# Minibinder mutations against ribonuclease VapC

Target, bacterial ribonuclease VapC: MRVFLDTNVLVSGFSTRGLSADVVRLLLAEHELLTGEVVLDETRRVLTEKFGVPEEKVGEIESLLRRRHVEPVPDPESPASEPPVEVRDPDDEIVLASAIAAGAEVLITGDKDLLDVAGQVESLRIMTPRTFWEKVR

Starting binder: ESLRERVIENYVFFLDIFLKGEFSEKELRKLGEESYDKMKEKGFNLDYDEDDYDDFENEEYFKDLKRLFKLMFEFLRKVKERR

The two are predicted to dock like this:
């Protein structure tokens, strides 16, 4: 499956516990892990600034992710192929737009703002790490 | 697959990223088991349900995850020093 991950799933996914870690490992082994430039930039900042991960190790994580699909920053002059979905947080709108542009079948997130609009998005499914893990087991 | 097995496999995966094939699968597994035992000893919640994704805004989750990352990279450093 083509599966797009947001920042919090990626950050938690490189810890050694929890469903995000299980999902990241599964996607790297058996599926297509997708993300975007906006998400990677935020992931790097969060790992470095909030969690104190050494810059060299953050770079190794980023290199691993860049061997996969990394969607360019959405071009605001190129409208999405799907009608706009209003999301309360502009940063979440960019994540959703990136997942759609990447051709993702699934966006995995724990973000309530994205989960709240899941029923309005036709081109992909939006779900938690638990929901995804239960479906692919 | 038991919770223990999933956590050990995630630790093996974590270590392999940074050790770049310096250790065999058997060696990485042994290190992963050692890491699991240490996390249990320190009282980490290993059966964490991330459906509560307000967790980065939840101070207890943030502090716990930060402590976990610190332990993970301290362990990696010690493994590199054993060589």
């Amino acid at each position: 499956m083509r599966v797009f991950l947001d920042t919090n799933v990626l950050v938690s996914g490189f810890s050694t516990r929890g469903l995000s870690a299980d999902v990241v490992r599964l996607l790297l082994a058996e599926h297509e892990l997708l993300t975007g430039e906006v998400v990677l930039d935020e992931t790097r900042r969060v790992l470095t600034e909030k969690f104190g991960v050494p810059e060299e190790k953050v770079g190794e994580i980023e290199s691993l992710l860049r061997r996969r699909h990394v969607e360019p920053v959405p071009d605001p002059e190129s409208p999405a192929s799907e009608p706009p979905v209003e999301v309360r947080d502009p940063d979440d709108e960019i994540v959703l737009a990136s997942a759609i542009a990447a051709g993702a079948e699934v966006l995995i997130t724990g973000d309530k703002d994205l989960l709240d609009v899941a029923g309005q998005v036709e081109s992909l499914r939006i779900m938690t790490p638990r929901t995804f893990w239960e479906k692919v087991r | 697959e038991s919770l223990r097995e999933r956590v050990i496999e995630n630790y093996v995966f974590f270590l392999d990223i940074f050790l770049k094939g310096e250790f065999s699968e058997k060696e990485l597994r042994k290190l992963g088991e050692e890491s699991y035992d240490k996390m249990k000893e320190k009282g980490f919640n290993l059966d964490y349900d991330e459906d509560d994704y307000d967790d980065f805004e939840n101070e207890e989750y943030f502090k716990d995850l930060k402590r976990l990352f610190k332990l993970m990279f301290e362990f990696l450093r010690k493994v590199k020093e054993r060589r």

All structures and binding outcomes here are computed, not measured.

## Phenylalanine 69 to isoleucine, methionine 72 to serine

In the starting binder, the initial baseline, Phe69 sits among target Val11, Phe14, Ser15, Leu47, Phe51 and Val53. Met72, also on helix 3, touches target Ser15 and Thr16. The sequence containing both mutations is predicted to bind far more loosely and is dropped. Ile69 reaches only Ser15 and Phe51, and Ser72 has no steady contact, so the smaller residues probably underfill the site.

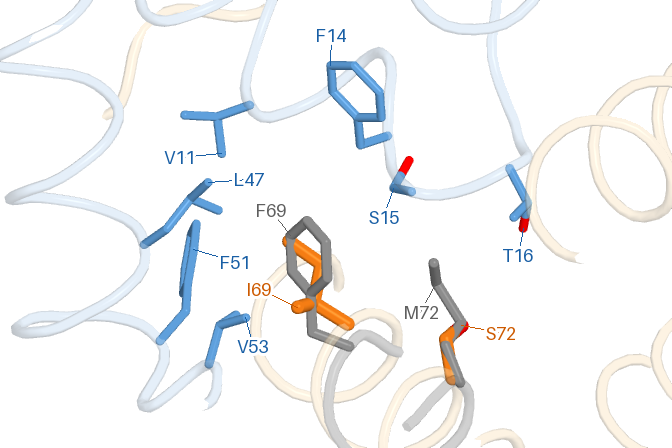
Phenylalanine 69 to isoleucine and methionine 72 to serine near target Ser15 and Phe51, with old side chains gray, new ones orange and target residues blue. These views use one predicted model apiece and draw its polar contacts as dashes; some don't hold up in repeat predictions, and the text doesn't count them.

## Tyrosine 53 to aspartate, phenylalanine 62 to lysine

Binder loop residue Tyr53 touches target Asn8 and Gly110, while Phe62 on helix 3 meets target Lys50 and Phe51. The mutant complex is likely far looser than the baseline's predicted one. No reliable pose emerges, though Lys62 may repel Lys50.

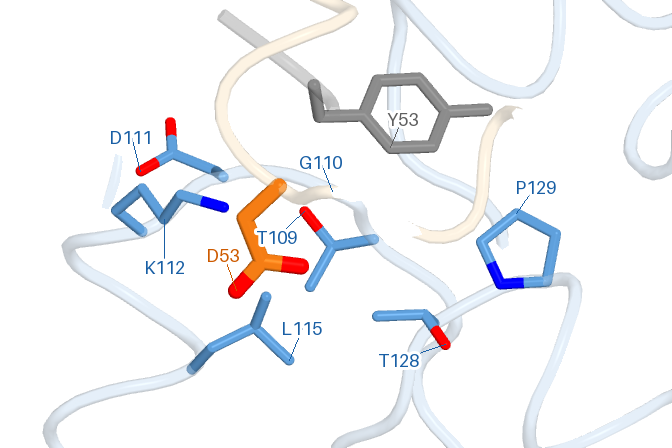
Tyrosine 53 to aspartate, overlaid on the baseline pose near target Gly110 and Asp111.

## Isoleucine 17 to lysine, phenylalanine 69 to leucine

Ile17 on binder helix 1 touches target Phe14 and Leu64, and Phe69 fills its hydrophobic pocket. With these mutations, predicted binding is greatly diminished. The binder's placement is uncertain, but a charge and a smaller side chain plausibly suit these nonpolar sites poorly.

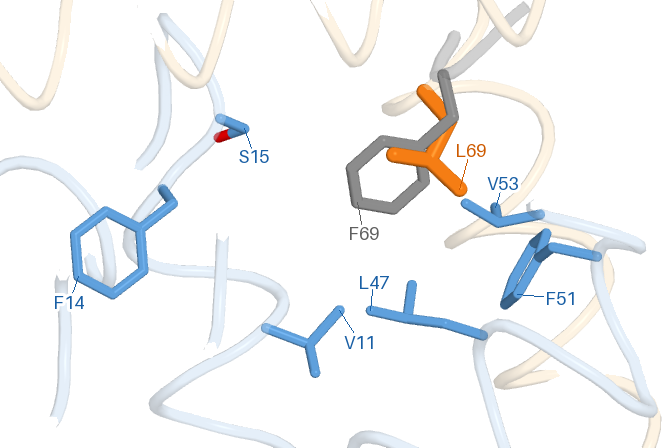
Phenylalanine 69 to leucine near target Val11, Leu47 and Phe51.

## Phenylalanine 62 to glutamate, methionine 72 to isoleucine

Binder Phe62 rests on target Lys50 and Phe51, and Met72 on target Ser15 and Thr16. This sequence is predicted to bind more loosely than the baseline. Both replacements keep those partners, and Glu62 adds a salt bridge to Lys50, which may not repay the lost aromatic ring.

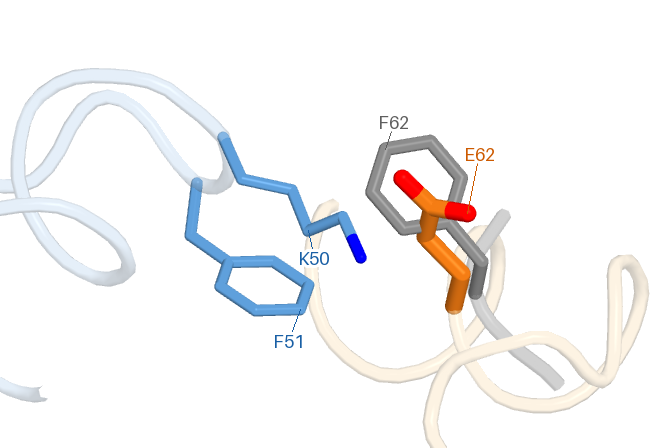
Phenylalanine 62 to glutamate beside target Lys50 and Phe51.

## Phenylalanine 56 to glutamate, leucine 65 to alanine

Binder loop residue Phe56 contacts target Asn8, Val11 and Phe51, and Leu65 on helix 3 shares Phe51. The modelled complex is looser than the baseline's. Ala65 still reaches Phe51 but Glu56 finds no steady partner, suggesting lost hydrophobic cover.

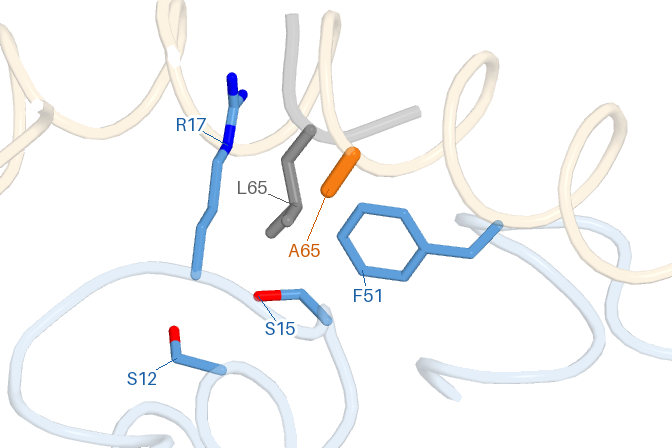
Leucine 65 to alanine near target Ser15 and Phe51.

## Lysine 20 to methionine, leucine 76 to aspartate

Binder loop residue Lys20 has no steady contact, while Leu76 on helix 3 lies against target Lys57. The mutant's predicted binding is sharply diminished. Met20 stays unengaged. Asp76 forms a salt bridge with Lys57, but repulsion from nearby target Glu60 may outweigh it.

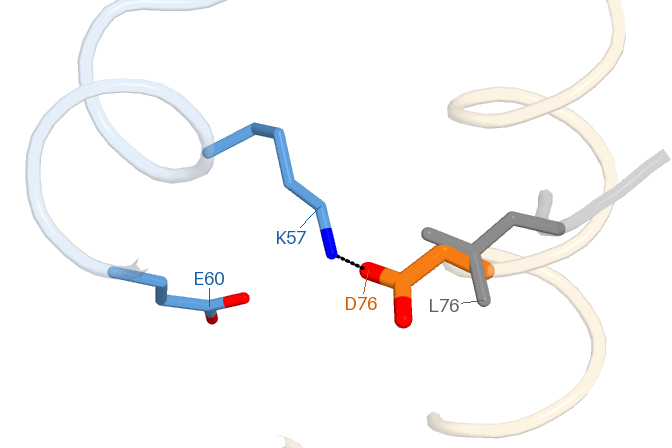
Leucine 76 to aspartate beside target Lys57 and Glu60.

## Asparagine 10 to glutamate, tyrosine 53 to isoleucine

Asn10 on binder helix 1 hydrogen-bonds to target Asp22 and Arg25, and Tyr53 touches target Asn8 and Gly110. This sequence is expected to bind much more loosely than the baseline. Its pose is unresolved, though Glu10 could repel Asp22.

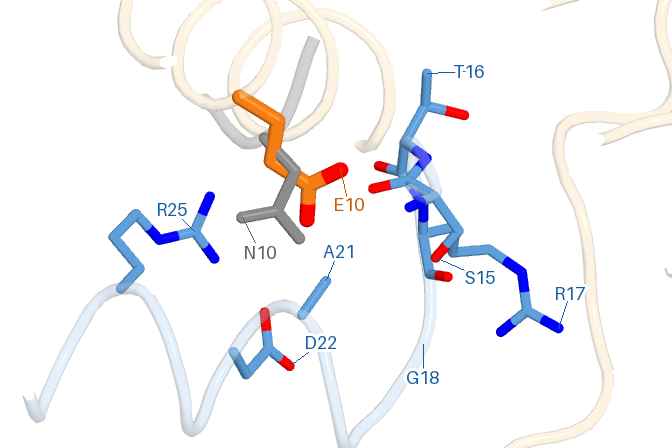
Asparagine 10 to glutamate near target Asp22 and Arg25.

## Glutamate 9 to lysine, aspartate 54 to proline

Glu9 on binder helix 1 forms a salt bridge with target Arg25, and loop residue Asp54 grazes target Lys112. The complex bearing both mutations is predicted to be tighter, and this binder becomes the baseline.

Lys9 still touches Arg25 but loses the salt bridge. Pro54 nestles against target Asn8, Val9 and Ser12, with a backbone hydrogen bond to Asn8. Binder Tyr53 gains a hydrogen bond to target Asp6, while binder Glu50 loses its bonds to the target backbone. Proline's rigidity may hold the loop in a better-fitting shape, although neither mutation is tested alone.

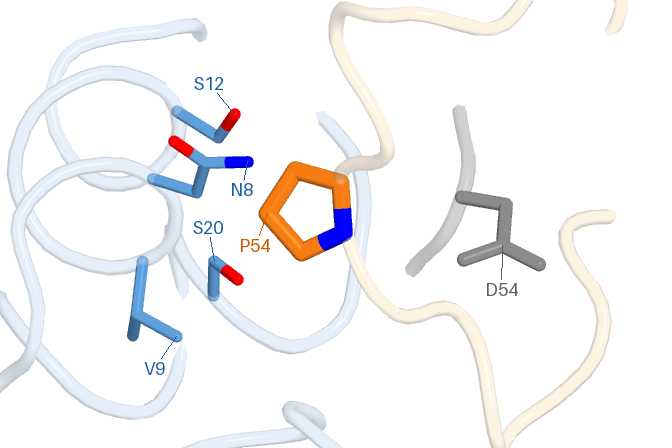
Aspartate 54 to proline near target Asn8, Val9 and Ser12, with the old binder overlaid on the new pose.

## Aspartate 51 to serine, phenylalanine 69 to tyrosine

Binder loop residue Asp51 brushes target Arg130, and Phe69 occupies its pocket. Predicted binding is diminished relative to the new baseline. Ser51 remains marginal. Tyr69 hydrogen-bonds to the backbone of target Val11 and Ser15, but burying its hydroxyl may cost more than those bonds return.

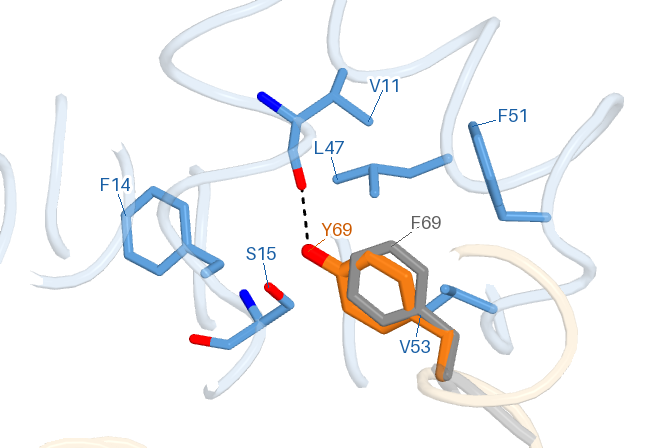
Phenylalanine 69 to tyrosine near target Val11, Ser15 and Phe51.

## Lysine 20 to tryptophan, phenylalanine 73 to isoleucine

Binder Lys20 lies near the like-charged target Arg67, and Phe73 on helix 3 covers target Val53 and Lys57. This sequence is predicted to bind far more loosely. Trp20 only skims target Glu60, and Ile73 trades Lys57 for target Pro54. Binder Phe13 and Ile17 also leave target Phe14, so poorer packing is a plausible cause.

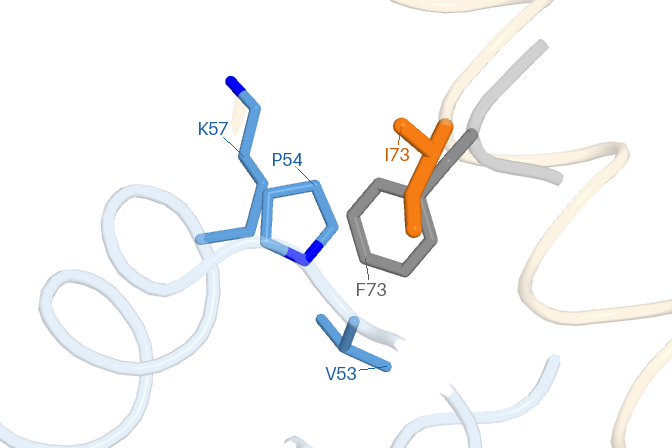
Phenylalanine 73 to isoleucine beside target Val53, Pro54 and Lys57.

## Tyrosine 53 to phenylalanine, proline 54 to aspartate

Binder Tyr53 hydrogen-bonds to target Asp6 and, with Pro54, covers target Asn8 and Val9. The modelled complex is much looser than the baseline's. Phe53, lacking the hydroxyl, retains only Asn8, and Asp54 scarcely reaches target Gly110. The original pair appears to anchor the loop.

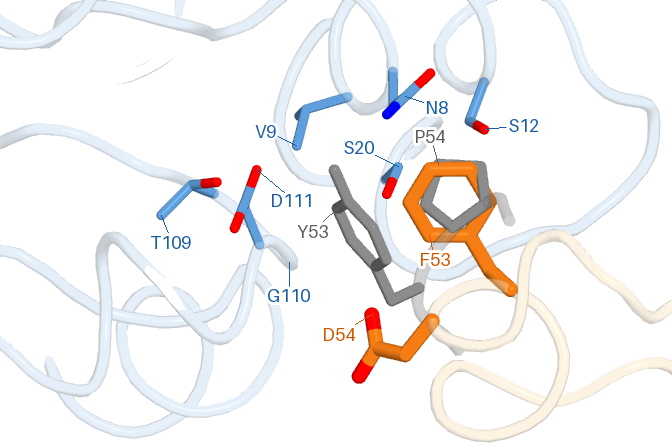
Tyrosine 53 to phenylalanine and proline 54 to aspartate near target Asn8, Val9 and Gly110.

## Phenylalanine 44 to asparagine, phenylalanine 56 to asparagine

In the binder's loop, Phe44 grazes target Arg17, and Phe56 contacts target Asn8, Val11, Val46 and Phe51. The mutant's computed binding is greatly diminished. It has no dependable pose, but a polar residue at 56 again seems ill-suited to this largely nonpolar patch.

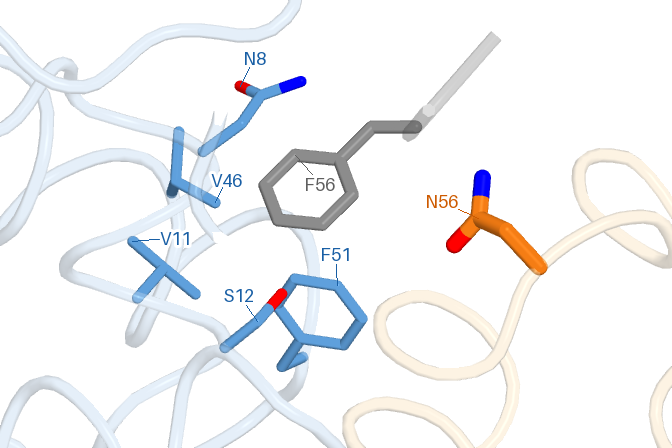
Phenylalanine 56 to asparagine, overlaid on the baseline pose near target Val11, Val46 and Phe51.

## Arginine 6 to glutamate, glutamate 50 to aspartate

Arg6 on binder helix 1 forms a salt bridge with target Asp22, and loop residue Glu50 brushes target Arg130. This sequence is expected to bind far more loosely. Glu6 has no steady contact, and Asp50 just reaches target Ser20. Reversing the charge facing Asp22 probably contributes.

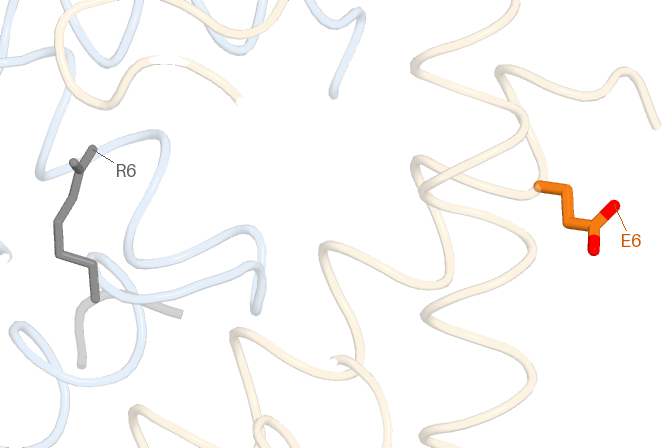
Arginine 6 to glutamate, with the old binder overlaid on the new pose and no target residue near enough to draw.

## Arginine 6 to lysine, phenylalanine 62 to glycine

Binder Arg6 pairs with target Asp22, and Phe62 covers target Lys50 and Phe51. The resulting complex is predicted to be looser than the baseline's. Lys6 keeps the salt bridge while Gly62 hardly contacts Phe51, so the missing ring, or glycine's flexibility in a helix, may be responsible.

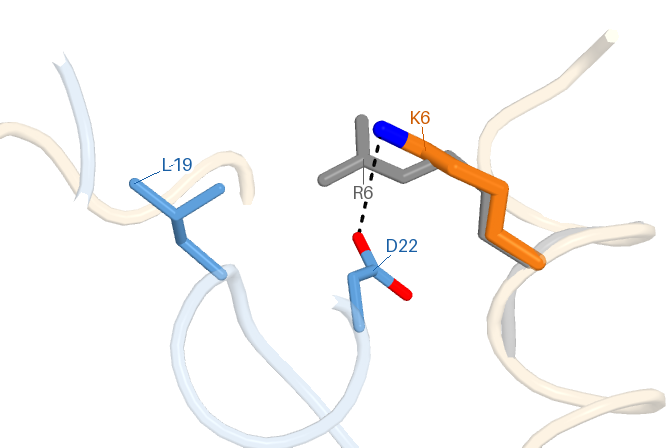
Arginine 6 to lysine beside target Leu19 and Asp22.

## Asparagine 10 to histidine, phenylalanine 69 to tyrosine

Binder Asn10 hydrogen-bonds to target Asp22 and Arg25, and Phe69 sits in its pocket. With both mutations, predicted binding is diminished. His10 keeps those bonds. Tyr69 bonds to the target backbone but loses packing against target Val11 and Leu47, again suggesting that the pocket disfavors a hydroxyl.

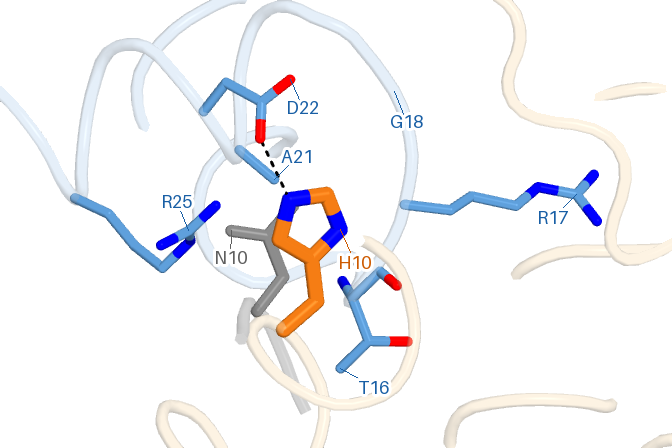
Asparagine 10 to histidine near target Thr16, Asp22 and Arg25.

## Arginine 6 to phenylalanine, valine 7 to glutamine

Binder Arg6 pairs with target Asp22, and its neighbor Val7 skims target Thr16. This sequence is predicted to bind about as tightly as the baseline, which is retained. Gln7 has no steady partner. Phe6 lies against target Asp22, Trp133 and Arg137, and binder Tyr48 gains a hydrogen bond to Asp22, perhaps offsetting the lost salt bridge.

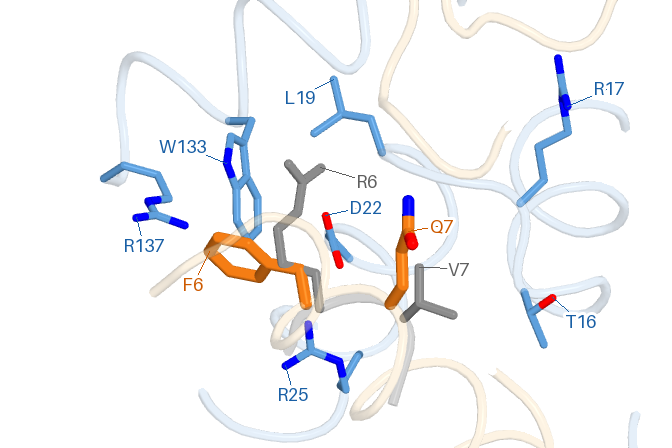
Arginine 6 to phenylalanine and valine 7 to glutamine near target Thr16, Asp22 and Trp133.

## Valine 7 to isoleucine, methionine 72 to glutamine

Binder Val7 lightly touches target Thr16, and Met72 rests on target Ser15 and Thr16. The modelled complex is tighter, and both mutations join the baseline.

Ile7 reaches target Arg17. Gln72 keeps methionine's contacts and adds hydrogen bonds to the backbone of target Phe14 and Thr16 and to the Thr16 side chain. Its amide probably satisfies polar groups that methionine only covers, though Ile7 may share the credit.

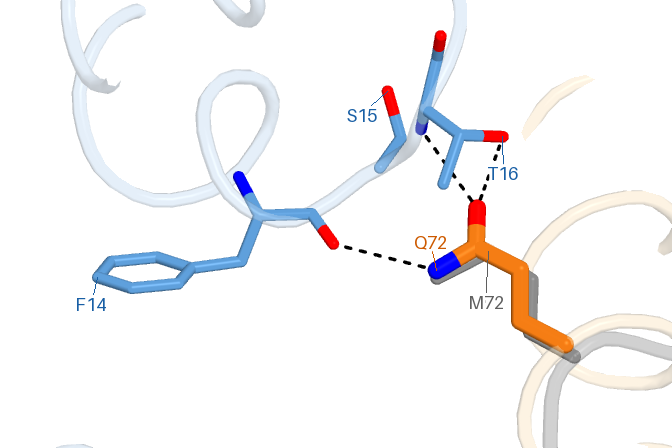
Methionine 72 to glutamine beside target Phe14, Ser15 and Thr16.

## Tyrosine 11 to lysine, lysine 20 to arginine

Tyr11 on binder helix 1 leans on target Thr16, while Lys20 has no steady contact. Predicted binding is greatly diminished relative to the new baseline. Lys11 hydrogen-bonds to Thr16, and Arg20 stays unengaged. Binder Phe13 leaves target Phe14 and Val24, hinting that the tyrosine helps seat helix 1.

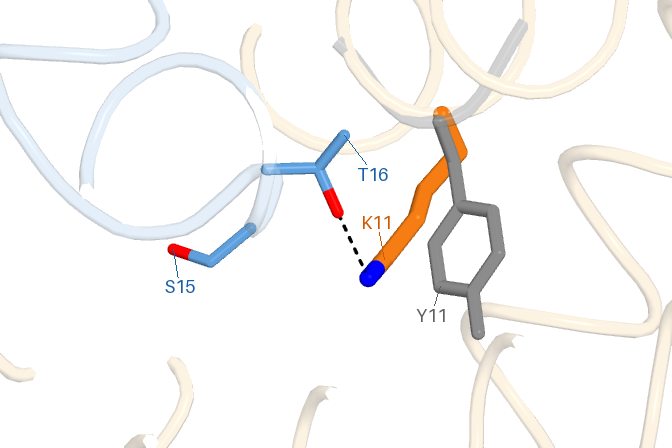
Tyrosine 11 to lysine beside target Ser15 and Thr16.

## Arginine 6 to lysine, asparagine 10 to tryptophan

Binder Arg6 contacts target Asp22 and Trp133, and Asn10 hydrogen-bonds to target Thr16, Asp22 and Arg25. This sequence is predicted to bind far more loosely. Trp10 bonds to the backbone of target Gly13 and Thr16, and Lys6 ends up beside the like-charged target Arg17. Both lose Asp22, possibly because the bulky tryptophan displaces the helix.

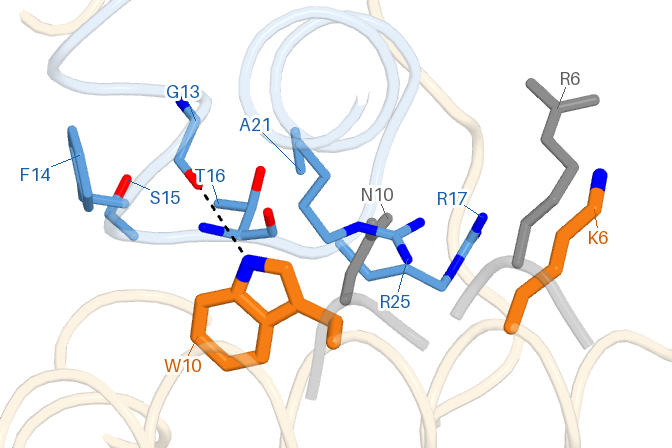
Arginine 6 to lysine and asparagine 10 to tryptophan near target Gly13, Thr16 and Arg17.

## The resulting design and what VapC favors

The best design carries glutamate 9 to lysine, aspartate 54 to proline, valine 7 to isoleucine and methionine 72 to glutamine. It is predicted to bind far more tightly than the starting binder, with a confidently modelled interface.

Final binder: ESLRERIIKNYVFFLDIFLKGEFSEKELRKLGEESYDKMKEKGFNLDYDEDDYPDFENEEYFKDLKRLFKLQFEFLRKVKERR

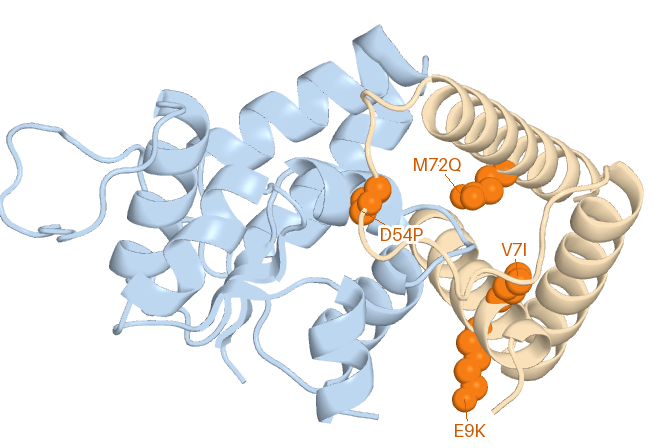
The final complex, with the target pale blue, the binder pale orange and side chains that differ from the start as orange spheres.

Every trial pairs two mutations, so preferences at single positions are inferences. The predictions favor phenylalanines at binder positions 56, 62, 69 and 73 over the hydrophobic surface around target Phe51 and Val53, supported by Tyr11, Ile17 and Leu76. In the binder's loop, they favor Tyr53 and Pro54 against target Asp6, Asn8 and Val9.

Neutral amides at binder positions 10 and 72 suit the polar groups around target Thr16 and Asp22, with Ile7 against target Arg17. Binder position 6 appears to accept either arginine's salt bridge or phenylalanine's packing.

The predictions disfavor shrinking the aromatic anchors or making them polar, placing acids near target Asp22 or Glu60, and crowding binder position 10 with tryptophan. New salt bridges or hydrogen bonds tend not to improve predicted binding when they come at the expense of packing.